# Shaping a nanobody against TnpV

The starting design was a nanobody (VHH) modelled against helices and loops of the TnpV protein from Eubacteriales.

Target sequence: MTDQKLIAGIFNDFLGLYTGKIQTGIRPLIEKYKNHPMLMGLLSNLDEAAKIQAPKAMKEIYSFYKEYRGRDLEDADWKELTEKARQISAGWEENEWVRRIVLEMISLLDPDDAERRRIALEVEKEMEAAEQKMNAA

Starting nanobody: QVQLQESGGGLVQPGGSLRLSCAASGSISNALIMGWYRQAPGKQREPVAISTRGGATNYAEPVKGRFTISRDNAQNKVYLQMNSLKPEDTAVYYCWLVFRDSDAASWGQGTQVTVSS

Here is the predicted structure of the unmutated complex.
């Protein structure tokens, strides 16, 4: 299954559950998609999702994914992509659910993002430890 | 699985009001999503109103400002207050619930609402 077909399936099944159009429960969806981070993100904060028109936001976020998926993204593309992601978040008044889904989309567009995130967290921990050591001295 | 039974439907004139009730056979306090959808003859079902466990609500555009979803966790009931009813609101109305640890959504049997002169 292509990544686009997988993400479209996740979005369609979540919307069906969210709007009462399909009879499935949450457990079968989690099992079907094997705890996929996008599905877990969509399910993570339904209170925030209900504060906005979630189907409309999902269409916008999916269109953003489609624009960049399957491309070899250069530094300029990443700069453009990051700015568009910020604009989507701002357009939904920094809604926490929208922000989570946009961040999951960015992670999907970067196949090495999990490793980069792990490395960045280790560097941040090292910088924080060094700063605390200086302040304590 | 929690069983649901809707009531409160009927025939009403345009501009009138109805209050739908959805009685659950068990606790609803842990339901993640509670909602109402409707289906008119020959049409696809459509969502009407959603309530989340945290109390957030969302409404379909055609009913915004006229319909109100609410719940009573102590009585295990979900309500839909429908005001300023229009002929286009004629449909069978269904409630549903989704729990985190369930294998299926719980759906009711439906209640008919008819808005006609």
């Amino acid at each position: 299954m292509t990544d686009q077909k997988l993400i479209a399936g996740i979005f369609n099944d979540f919307l069906g559950l969210y709007t009462g159009k399909i009879q499935t429960g949450i457990r079968p969806l989690i099992e079907k998609y094997k705890n996929h981070p996008m599905l877990m993100g969509l399910l993570s904060n339904l209170d925030e999702a209900a504060k906005i028109q979630a189907p409309k936001a999902m269409k916008e976020i999916y269109s953003f994914y489609k624009e960049y998926r399957g491309r070899d993204l250069e530094d300029a593309d990443w700069k453009e992509l990051t700015e568009k992601a910020r604009q989507i978040s701002a357009g939904w008044e920094e809604n926490e659910w929208v922000r989570r889904i946009v961040l999951e989309m960015i992670s999907l567009l970067d196949p090495d993002d999990a490793e980069r995130r792990r490395i960045a967290l280790e560097v941040e921990k090292e910088m924080e430890a060094a700063e605390q050591k200086m302040n304590a001295a | 699985q929690v069983q649901l039974q809707e009531s409160g439907g009927g025939l009403v004139q345009p501009g009138g009001s109805l209050r739908l009730s959805c009685a659950a056979s068990g606790s609803i306090s842990n339901a993640l999503i509670m909602g109402w959808y409707r289906q008119a003859p020959g049409k696809q079902r459509e969502p009407v109103a959603i309530s989340t466990r945290g109390g957030a609500t969302n409404y379909a555009e055609p009913v915004k400002g006229r319909f109100t979803i609410s719940r009573d966790n102590a009585q295990n009931k979900v309500y839909l207050q429908m005001n300023s009813l229009k002929p286009e609101d004629t449909a069978v109305y269904y409630c549903w619930l989704v729990f985190r640890d369930s294998d299926a959504a719980s759906w009711g049997q439906g209640t008919q609402v008819t808005v006609s002169s």

Numbering runs sequentially along each chain, without an antibody scheme. The nanobody's CDR1 and CDR2 loops covered target Tyr18 and Leu46, with CDR2 extending to target Asp47, Ala50 and Ile52. CDR3 and nearby framework lay along the target stretch from Leu17 to Arg27.

All structures and binding effects here were predicted, not measured. Each candidate was made from the best design so far, the baseline, and its mutations were kept only if it did better.

## 1. Positions 56 and 96

The first candidate had arginine in place of Ala56 (CDR2), which touched target Asp47, and histidine in place of Trp96 (CDR3), which touched target Thr19 and Gly20. In the prediction, it looked like a large step backward. No reliable binding pose emerged, leaving the cause unclear.

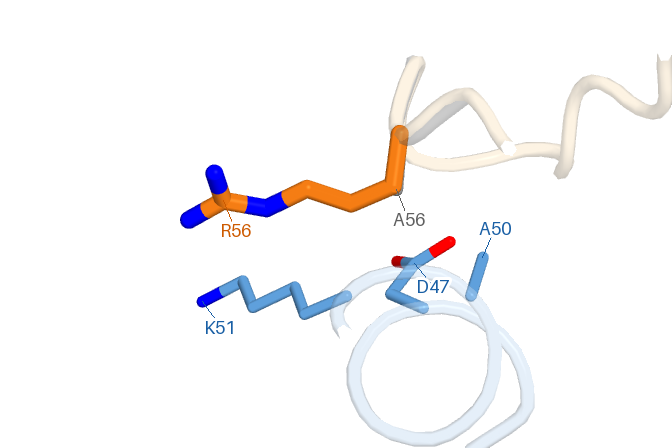
Arginine in place of Ala56, overlaid on the earlier pose near target Asp47, Ala50 and Lys51, with the old side chain gray, the new orange and the target blue. Throughout, dashed lines are the polar contacts of just the one model drawn; only those that persist from model to model count as bonds in the text.

## 2. Positions 32 and 100

Phenylalanine went in place of Leu32 (CDR1), and glutamate in place of Arg100 (CDR3). The leucine had grazed target Ile26 and Leu46, the arginine target Ile26 and Arg27. This candidate was predicted to outperform the baseline, and replaced it. Phe32 nestled against target Ile26, Leu43 and Leu46, while Glu100 stayed peripheral. The ring plausibly filled a hydrophobic patch, although neither mutation was tested alone.

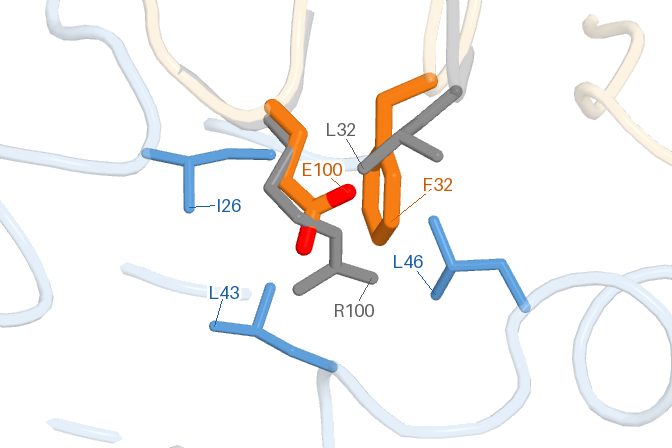
Phenylalanine in place of Leu32 and glutamate in place of Arg100, with target Ile26, Leu43 and Leu46.

## 3. Positions 32 and 105

Leucine returned in place of Phe32 at that patch, with proline in place of Ala105 (CDR3), whose backbone hydrogen-bonded to that of target Gln23. This variant was expected to bind more weakly than the baseline. Leu32 hardly reached the patch, and Pro105, lacking an amide hydrogen, touched target Gln23 and Thr24 without the bond. Either loss could have mattered.

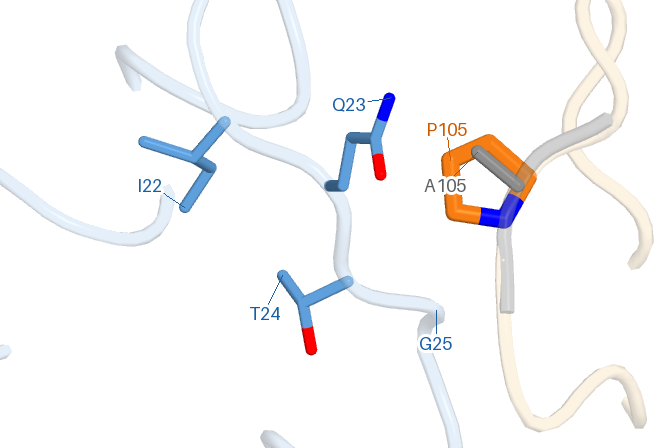
Proline in place of Ala105, with target Ile22 through Gly25.

## 4. Position 103

Next came asparagine in place of Asp103 (CDR3), which had a backbone hydrogen bond to target Gly25 and a salt bridge to target Arg27. The modelled mutant looked like an improvement and became the baseline. Asn103 bonded to the backbone of target Ile22 and rested on target Gln23. Binder Phe99 and Glu100 gained backbone bonds along target Ile26 and Arg27, while binder Asp101 and Ala105 lost theirs. The new pairing apparently outweighed the lost contacts.

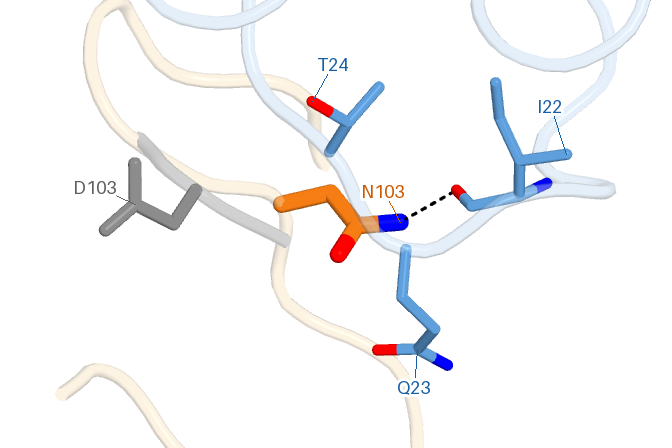
Asparagine in place of Asp103, with the old binder overlaid on the new pose beside target Ile22, Gln23 and Thr24.

## 5. Positions 59 and 96

Glutamine went in place of Tyr59 (CDR2), whose backbone bonded to target Gln53, and isoleucine in place of Trp96, which now covered target Tyr18 through Gly20. The baseline was predicted to remain by far the better binder. The candidate could not be placed with confidence. As in candidate 1, losing the broad ring at 96 was a possible but unisolated cause.

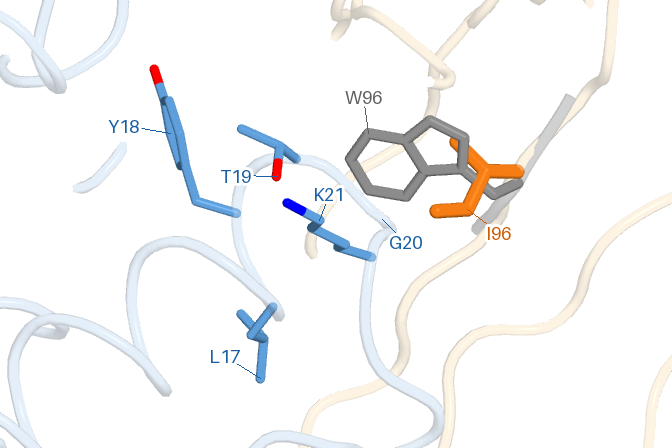
Isoleucine in place of Trp96, overlaid on the earlier pose beside target Leu17 through Lys21.

## 6. Positions 32 and 58

This candidate had lysine in place of Phe32, then touching target Ile26, and glycine in place of Asn58 (CDR2), which hydrogen-bonded to target Ala50, Ile52 and Gln53. Much weaker binding was expected. Lys32 still reached target Ile26, but Gly58 made none of those bonds. Their loss probably hurt, as might a charge beside a hydrophobic patch.

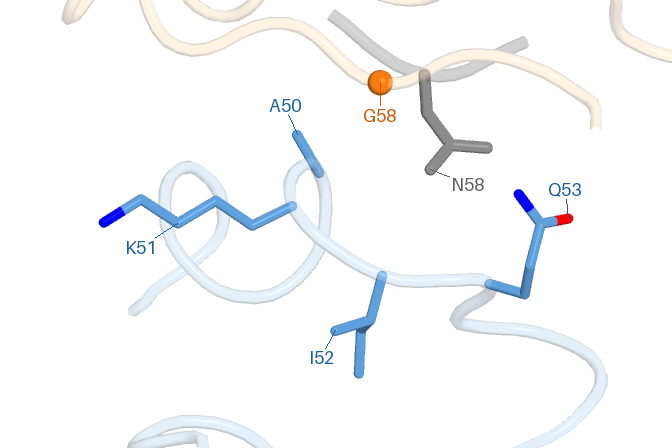
Glycine in place of Asn58, with target Ala50 through Gln53.

## 7. Positions 59 and 98

Aspartate in place of Tyr59, the partner of target Gln53, accompanied alanine in place of Val98 (CDR3), which sat against target Leu17 and Ile26. The computed result looked like a step backward. Asp59 kept the backbone bond, whereas Ala98 only brushed target Leu17, suggesting a cost from lost hydrophobic packing.

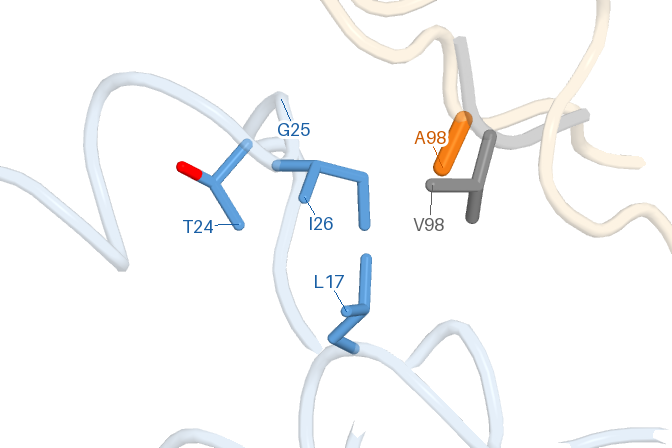
Alanine in place of Val98, with target Leu17 and Thr24 through Ile26.

## 8. Positions 99 and 100

Tyrosine went in place of Phe99 and aspartate in place of Glu100. Both old residues had backbone bonds to target Ile26, and the glutamate also to target Arg27. The candidate was predicted to roughly match the baseline, which stayed. Those bonds disappeared, but binder Phe32 regained target Leu43 and Leu46, and binder Gly54 bonded to target Asp47, perhaps compensating.

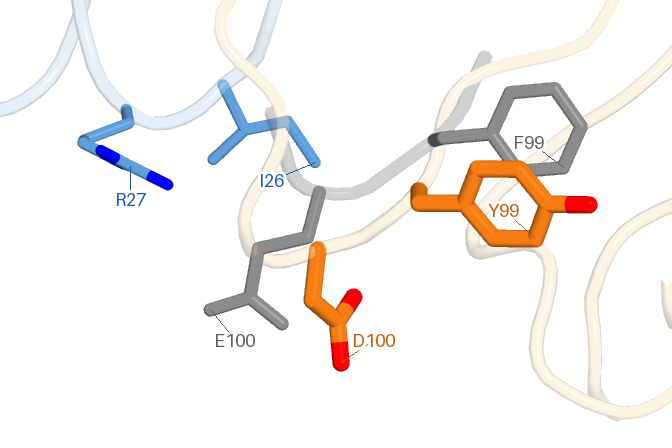
Tyrosine in place of Phe99 and aspartate in place of Glu100, with target Ile26 and Arg27.

## 9. Positions 50 and 55

In CDR2, threonine went in place of Ile50, which leaned on target Tyr18, and asparagine in place of Gly55, which skimmed target Asp47. The variant was expected to bind more weakly. Thr50 scarcely met the tyrosine, and Asn55 found no lasting partner. A smaller, polar residue at 50 probably covered the ring less well, though losing glycine's flexibility could also have contributed.

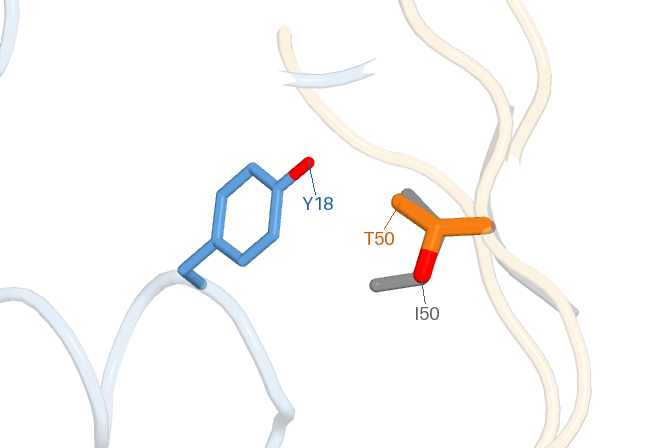
Threonine in place of Ile50, with target Tyr18.

## 10. Position 98

The sole mutation was tyrosine in place of Val98, the neighbour of target Leu17 and Ile26. As modelled, it looked like a major setback. No dependable pose was found, so crowding by the bulky ring was only an inference.

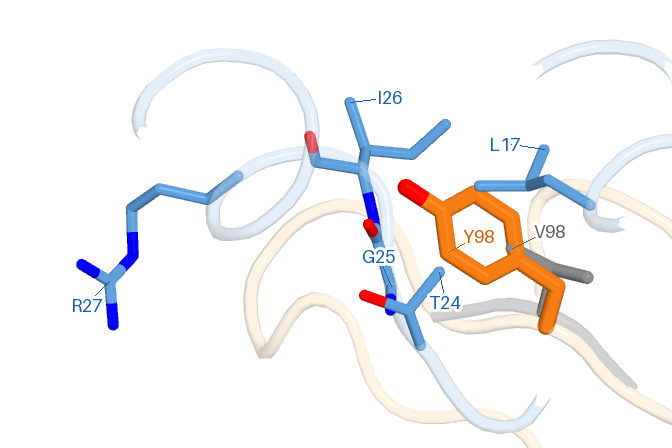
Tyrosine in place of Val98, overlaid on the earlier pose near target Leu17 and Thr24 through Arg27.

## 11. Positions 57 and 99

Tyrosine in place of Thr57 (CDR2), which grazed target Ala50, came with glutamine in place of Phe99, whose backbone paired with target Ile26. The baseline was predicted to be much the better binder. The candidate had no convincing pose, and the old contacts did not explain why.

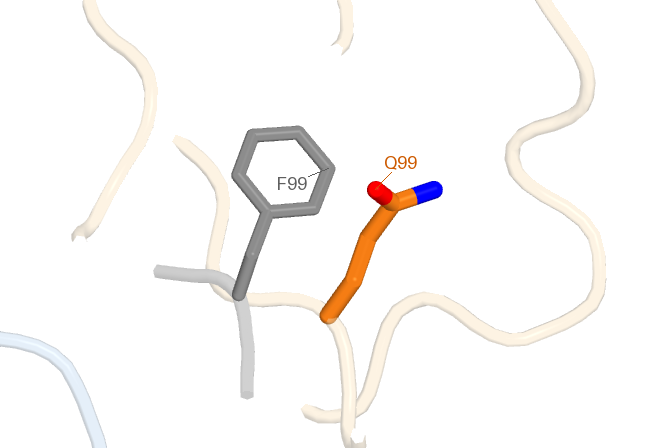
Glutamine in place of Phe99, with no target residue close enough to draw.

## 12. Position 59

Glutamate was tried alone in place of Tyr59, whose backbone bonded to target Gln53. It was expected to bind about as tightly as the baseline and was not kept. The bond survived amid small contact shifts elsewhere. This side chain seemed to matter little, which cast more suspicion on the mutations at 96 and 98 in candidates 5 and 7.

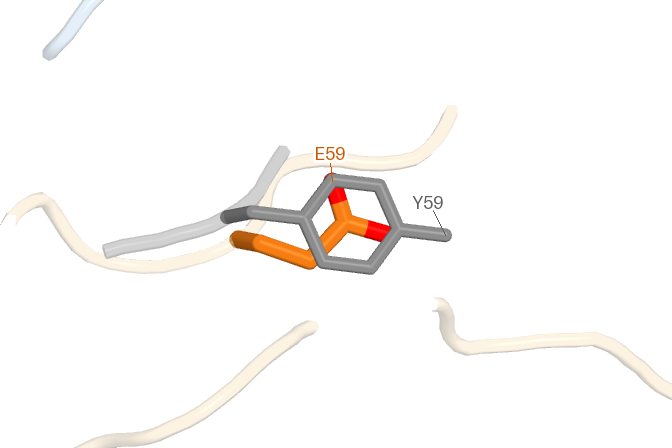
Glutamate in place of Tyr59, with no target residue near enough to show.

## 13. Positions 56 and 96

Phenylalanine went in place of Ala56, which touched target Asp47, and tyrosine in place of Trp96, which covered target Tyr18 through Gly20. In the prediction this looked like an improvement, and it became the baseline. Phe56 spanned target Asp47 and Lys51. Tyr96 kept the packing and added a hydrogen bond to the backbone of target Tyr18. The wider contact, the hydroxyl or both may have helped.

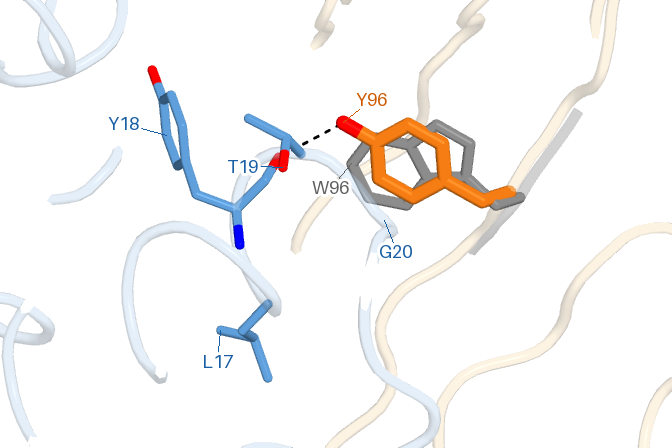
Tyrosine in place of Trp96, with target Leu17 through Gly20.

## 14. Position 96

Lysine went in place of Tyr96, which covered target Tyr18 through Gly20 and bonded to that backbone. The baseline was predicted to stay far ahead as a binder. Lys96 bonded to the backbones of target Gly20 and Ile22 but left target Tyr18 and Thr19. New hydrogen bonds from a flexible, charged chain apparently could not replace aromatic packing.

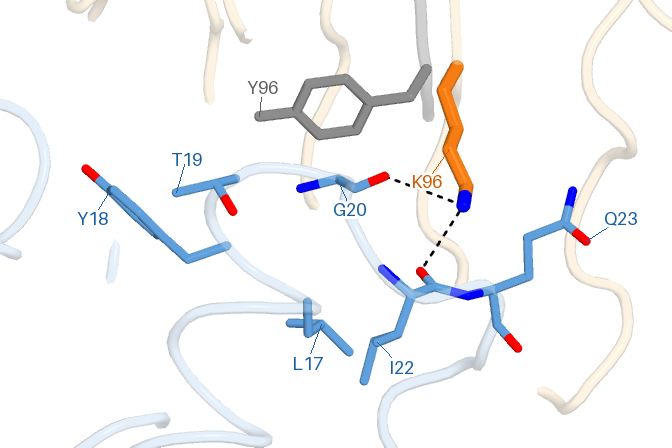
Lysine in place of Tyr96, with target Leu17 through Gly20, Ile22 and Gln23.

## 15. Positions 32 and 96

Leucine returned in place of Phe32, beside target Ile26, and tryptophan in place of Tyr96, bonded to target Tyr18. Weaker binding than the baseline's was expected. Both positions kept their packing, but that bond vanished and CDR3 reverted to its earlier backbone pairing. Either loss might have explained the decline.

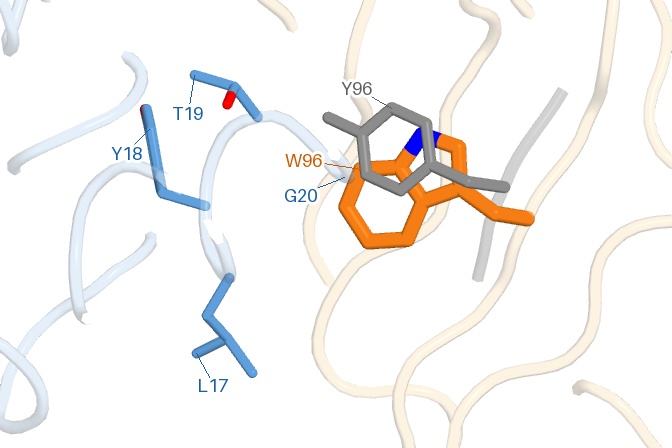
Tryptophan in place of Tyr96, with target Leu17 through Gly20.

## What TnpV wants from a binder

Candidate 13 was the best design, with a confidently modelled interface and far better predicted binding than the start. It carried the new residues Phe32, Phe56, Tyr96, Glu100 and Asn103.

Final nanobody: QVQLQESGGGLVQPGGSLRLSCAASGSISNAFIMGWYRQAPGKQREPVAISTRGGFTNYAEPVKGRFTISRDNAQNKVYLQMNSLKPEDTAVYYCYLVFEDSNAASWGQGTQVTVSS

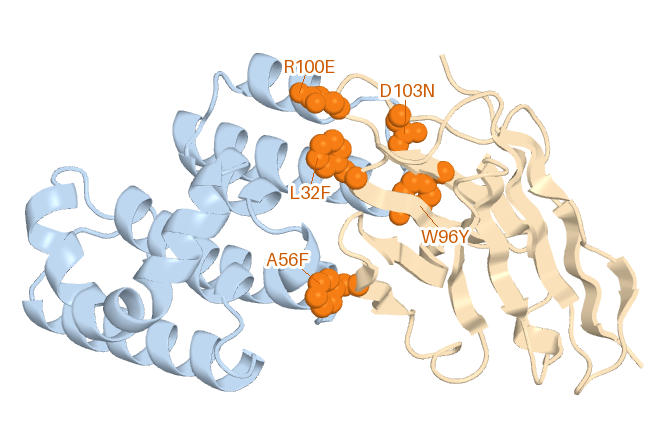
The final complex, with the target pale blue, the binder pale orange and side chains that differ from the start as orange spheres.

The predictions favored a broad aromatic at binder position 96, with tyrosine able both to cover target Tyr18 through Gly20 and to bond to the backbone. They also favored a compact hydrophobic valine at 98, against target Leu17, and asparagine over aspartate at 103. Less certainly, because those mutations came in pairs, they favored phenylalanine at 32 and 56, isoleucine at 50 against target Tyr18, and hydrogen-bonding asparagine at 58. Position 59 tolerated glutamate.

The clearest choices to avoid were lysine at 96 and bulky tyrosine at 98. Paired mutations also argued against shrinking residues 50, 58 or 98, and against proline at 105 where the backbone donated a hydrogen bond.